# Nanobody variants against a Coriobacteriales FHA domain-containing protein

A phenylalanine on a β-strand of the target, an FHA domain-containing protein from Coriobacteriales, lay amid hydrophobic side chains from the starting nanobody's CDR2 and CDR3 loops. All structures and binding outcomes here are predictions, with no affinity measurements behind them.

Target sequence: MTGEALGINGARCIVGRERAAADVVLRDPNVSRRHAQLTYTGSDWSIEDLNSTNGTLVNNRRISRCPLRDGDLLTFGLSTFEFRG

Starting nanobody: QVQLVESGGGLVQAGGSLRLSCAASGFTSSDYVMAWFRRAPGKEREFVAAIFWNAPLRFYTDSVKGRFTISRDHAKNTVSLQMNSLRPEDTAVYYCAAASGFASLTREPAYDYWGQGTRVTVSA

Numbering is sequential along each chain and follows no antibody scheme, making that phenylalanine target F81. Each mutant was made from and compared with the reference, the best design up to that point.

## CDR1 and the target's charged loop

The replacement D31R altered a CDR1 aspartate that had no lasting contact with the target. The modelled interaction became stronger, and this mutant became the reference. R31 formed a salt bridge with target D23, so the gain may have come from that pairing or simply from removing a negative charge near another.

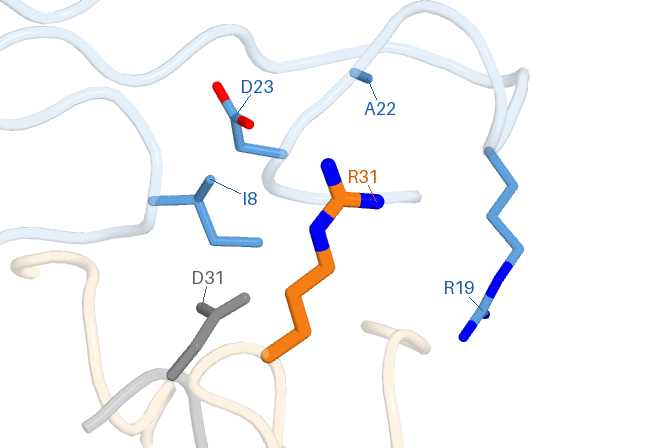
D31R, with the old side chain in gray, the new one in orange and target I8, R19, A22 and D23 in blue. Here and below, any dashes link polar atoms that lie close in one sampled model; the text counts only contacts that most of the models share.

## CDR2 and the target's strands

Binder R58 shared a backbone hydrogen bond with target E82 and lay against target R84 despite their like charges. With R58K, the modelled interaction was much weaker. The nanobody could not be placed reliably, suggesting that positive charge alone could not substitute for arginine.

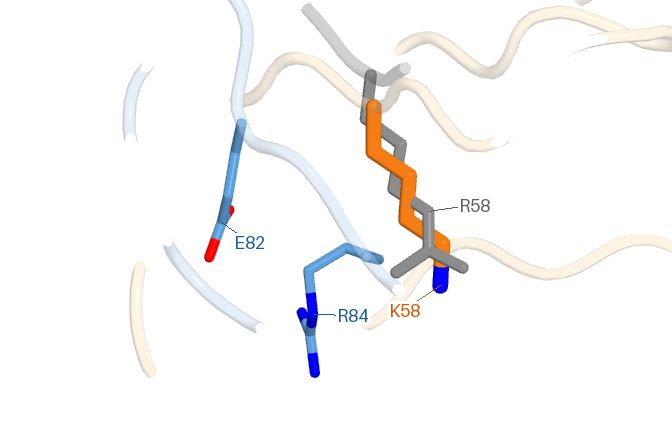
R58K beside target E82 and R84.

L57K put lysine in place of a binder leucine that touched target V24 and F81. The modelled interaction weakened sharply, leaving no dependable binding geometry. A charged amine was probably costly to bury among these nonpolar side chains.

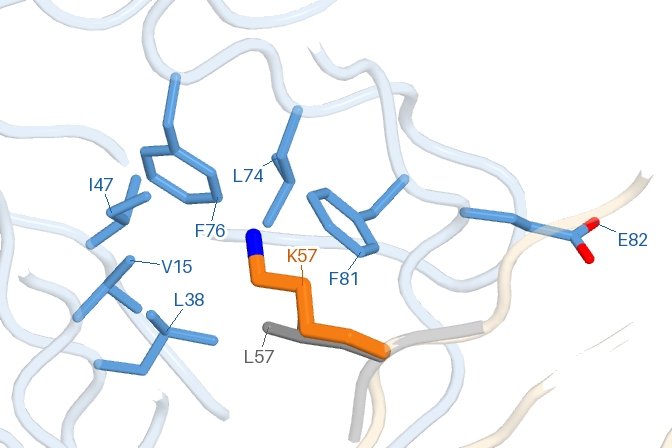
L57K overlaid on the earlier design's pose, near target L38, L74, F76 and F81.

Binder F52 also rested on target V24 and F81. Replacing it with glutamate, F52E, made the modelled interaction far weaker. No convincing complex emerged, plausibly because a carboxylate would lose its water on this hydrophobic patch without gaining a partner.

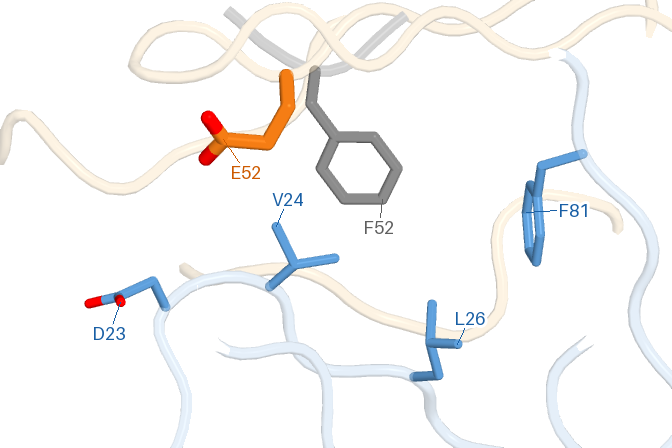
F52E with target D23, V24, L26 and F81.

F52A reduced the same ring over V24 and F81 to a methyl group. Again the modelled interaction was much weaker and the placement uncertain. Since alanine adds no charge, losing the ring's bulk appeared sufficient to cause the damage.

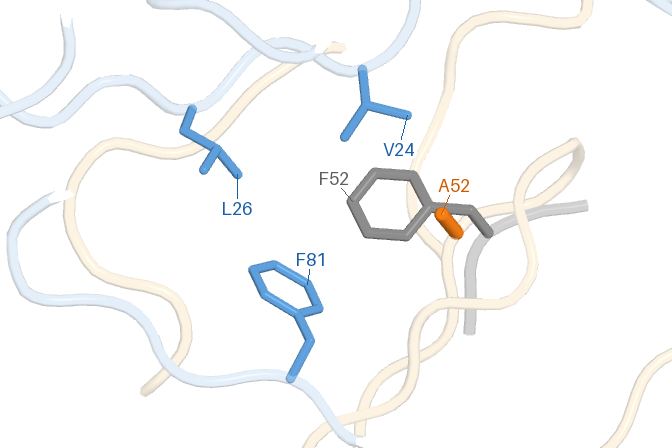
F52A facing target V24, L26 and F81.

In F59L, leucine replaced a binder phenylalanine that contacted target T80 and F81. A stronger modelled interaction made this the new reference. L59 retained only the F81 contact, while binder R31 gained a hydrogen bond to the backbone of target A22. The smaller side chain may have let the nanobody settle more favorably.

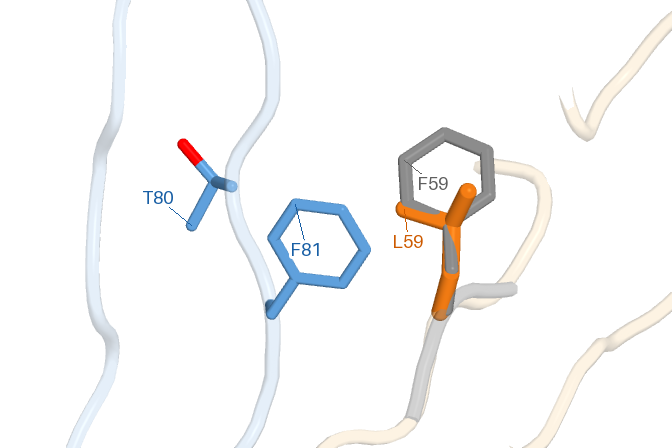
F59L next to target T80 and F81.

R58E reversed the charge of the binder arginine lying along target E82 and R84. The modelled interaction became far weaker. Yet E58 kept the backbone bond to E82 and the packing against R84, and even added a salt bridge to R84. These contacts did not explain the loss.

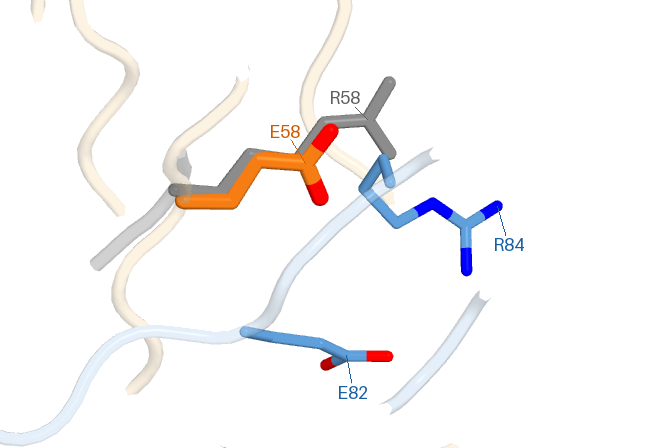
R58E alongside target E82 and R84.

L57V shortened the binder leucine that met target V24 and F81, and the modelled interaction weakened greatly. V57 touched target L74 and F81 in a shifted pose. Binder R31, V33 and N54 gained contacts with target D23, V24 and C13, respectively, but binder P56 lost target L38. The β-branched valine probably fitted only at the expense of the loop's original seating.

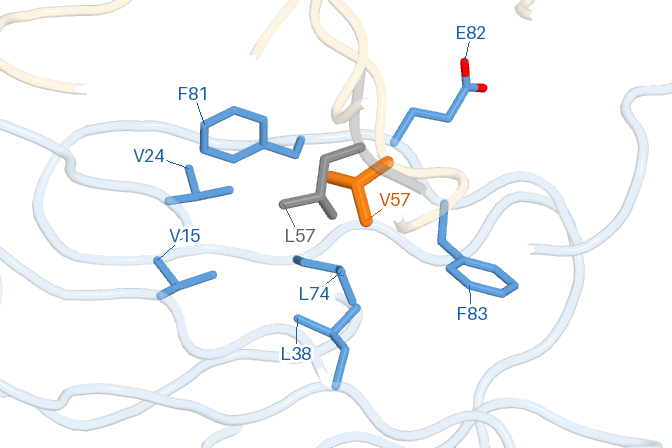
L57V among target V24, L38, L74 and F81.

F52L exchanged the binder ring on target V24 and F81 for an aliphatic side chain. The result was a much weaker modelled interaction. L52 reached V24 but not F81, and binder L57 lost its own contact with V24. Hydrophobicity without the ring's size and shape was apparently insufficient.

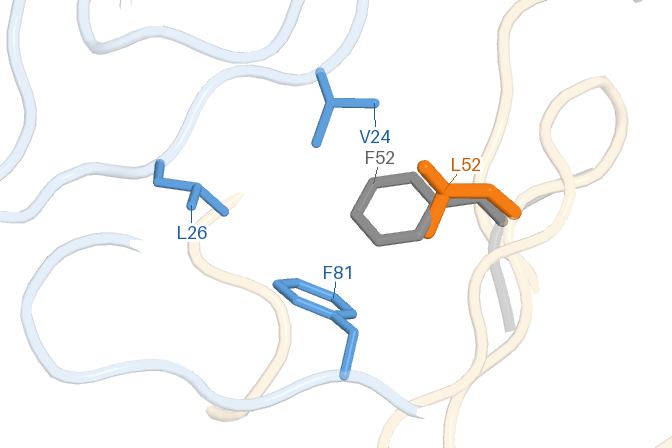
F52L near target V24, L26 and F81.

R58D placed a short acidic residue where the binder arginine had met target E82 and R84. It weakened the modelled interaction severely, and no reliable pose was found. Aspartate's poor fit to extended backbones may have contributed, although the lysine and glutamate results pointed to a need for arginine itself.

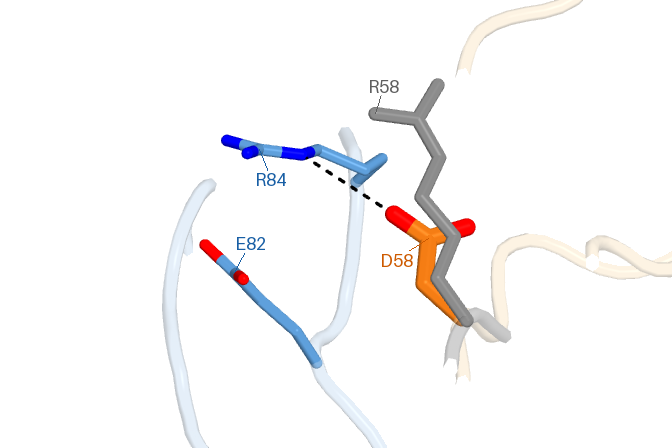
R58D with target E82 and R84.

With L57Y, a large aromatic residue replaced the binder leucine against target V24 and F81. This mutant's modelled interaction was far weaker, and its bound arrangement remained unresolved. Tyrosine was probably too bulky for a space that seemed closely matched to leucine.

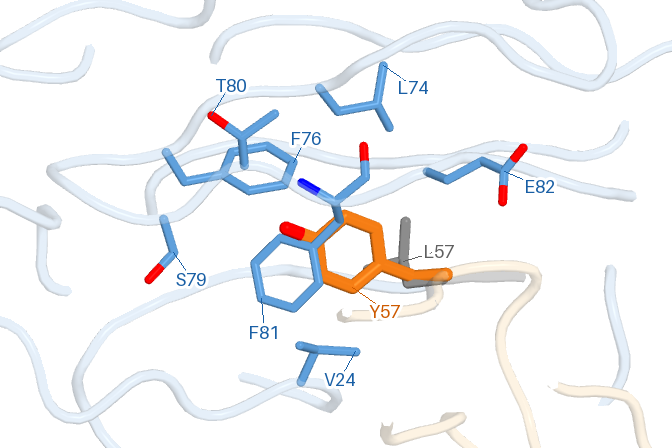
L57Y overlaid on the earlier design's pose, near target V24, L74, F76 and F81.

F52S introduced a small polar residue in place of the binder ring covering target V24 and F81. The modelled interaction lost much of its strength, and the nanobody had no well-defined position. Like the other replacements here, serine presumably could not supply the ring's broad nonpolar surface.

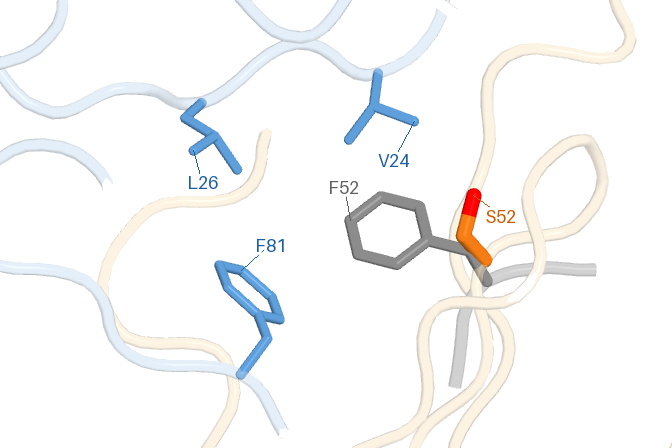
F52S opposite target V24, L26 and F81.

## CDR1 at the edge of the site

In the reference, which now carried D31R and F59L, binder R31 hydrogen-bonded to the backbones of target R19 and A22, close to the positive charge of R19. R31Y left the modelled interaction essentially unchanged and was not carried forward. Y31 made no persistent contact, implying that arginine's hydrogen bonds offered little net benefit.

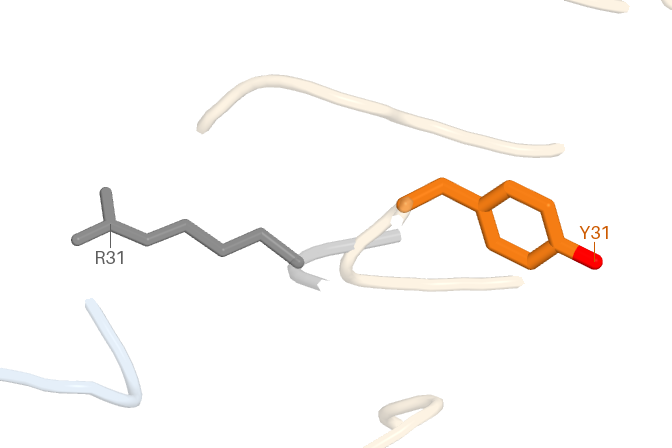
R31Y, with the old binder overlaid on the new pose and no target residue close enough to draw.

R31D restored the starting aspartate in place of the arginine bonded to target R19 and A22. The modelled interaction grew weaker. D31 had no stable contact, but neither had tyrosine, so the likelier cause was negative charge near target D23.

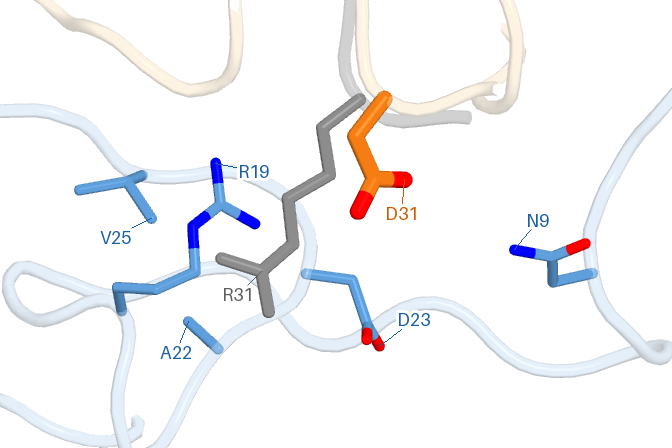
R31D near target R19, A22 and D23.

## CDR3

L105H replaced a binder leucine that leaned on target F81. The modelled interaction strengthened, and the mutant took over as the reference. H105 itself held no consistent contact, but binder F102 gained packing against target L26. The benefit may therefore have been indirect, arising from how CDR3 was arranged.

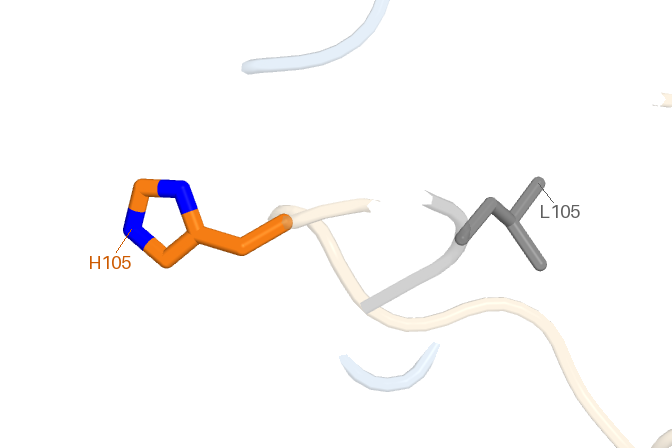
L105H, with the old binder overlaid on the new pose and no target residue within drawing range.

Binder S100 hydrogen-bonded to target R27. Its replacement by glutamate, S100E, gave a stronger modelled interaction and was kept in the reference. E100 formed a salt bridge with target R19 and a backbone hydrogen bond with R27, while binder F52 gained contact with target L26. A longer, acidic side chain probably suited this arginine-bearing part of the surface.

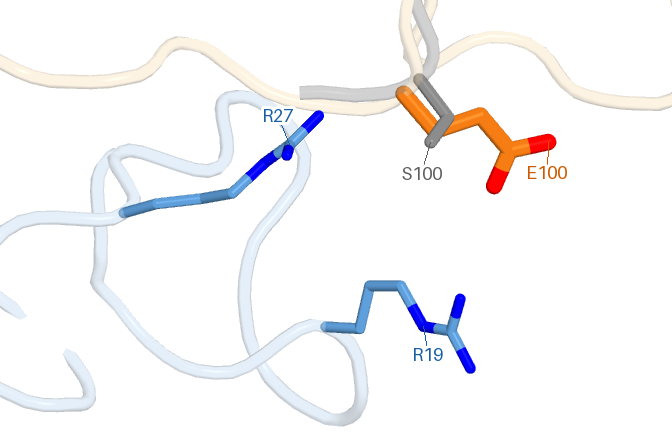
S100E with target R19 and R27.

## The CDR2 turn

A55S added a hydroxyl to a binder alanine that only grazed target L6, C13 and V24. The modelled interaction was weaker, so alanine stayed. S55 brushed the same residues, binder R58 gained a hydrogen bond to the backbone of target R84, and binder L57 lost its contact with target L38. A polar group in these nonpolar surroundings may have disturbed the neighboring packing.

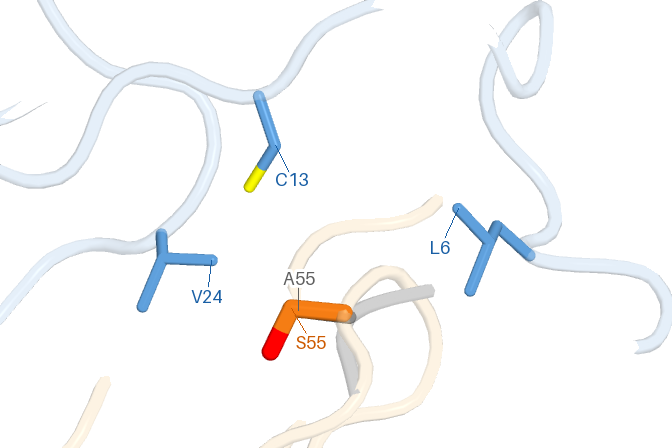
A55S beside target L6, C13 and V24.

## The whole interface

The best design combined D31R, F59L, S100E and L105H, and its modelled interaction was far stronger than that of the starting nanobody. Its interface was predicted with confidence.

Final nanobody: QVQLVESGGGLVQAGGSLRLSCAASGFTSSRYVMAWFRRAPGKEREFVAAIFWNAPLRLYTDSVKGRFTISRDHAKNTVSLQMNSLRPEDTAVYYCAAAEGFASHTREPAYDYWGQGTRVTVSA

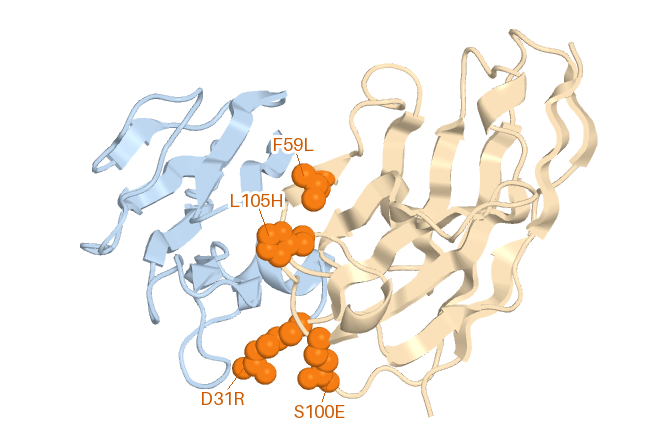
The final complex, with the target in pale blue, the binder in pale orange and side chains that differ from the start as orange spheres.

The predictions favored a closely fitted hydrophobic core around target F81. Binder position 52 called for phenylalanine, which covered target V24, L26 and F81, and position 57 for leucine, which met target L38 and F81. Arginine was preferred at 58, although its contacts did not show why, and leucine outperformed phenylalanine at 59. Binder P56 and F102 added both packing and backbone hydrogen bonds, but neither was varied.

Around that core, the predictions favored glutamate at binder position 100 to pair with target R19, histidine over leucine at 105, and arginine or tyrosine over aspartate at 31. They argued against smaller or polar residues at 52, charged, shorter or bulkier ones at 57, lysine or an acid at 58, and serine at 55.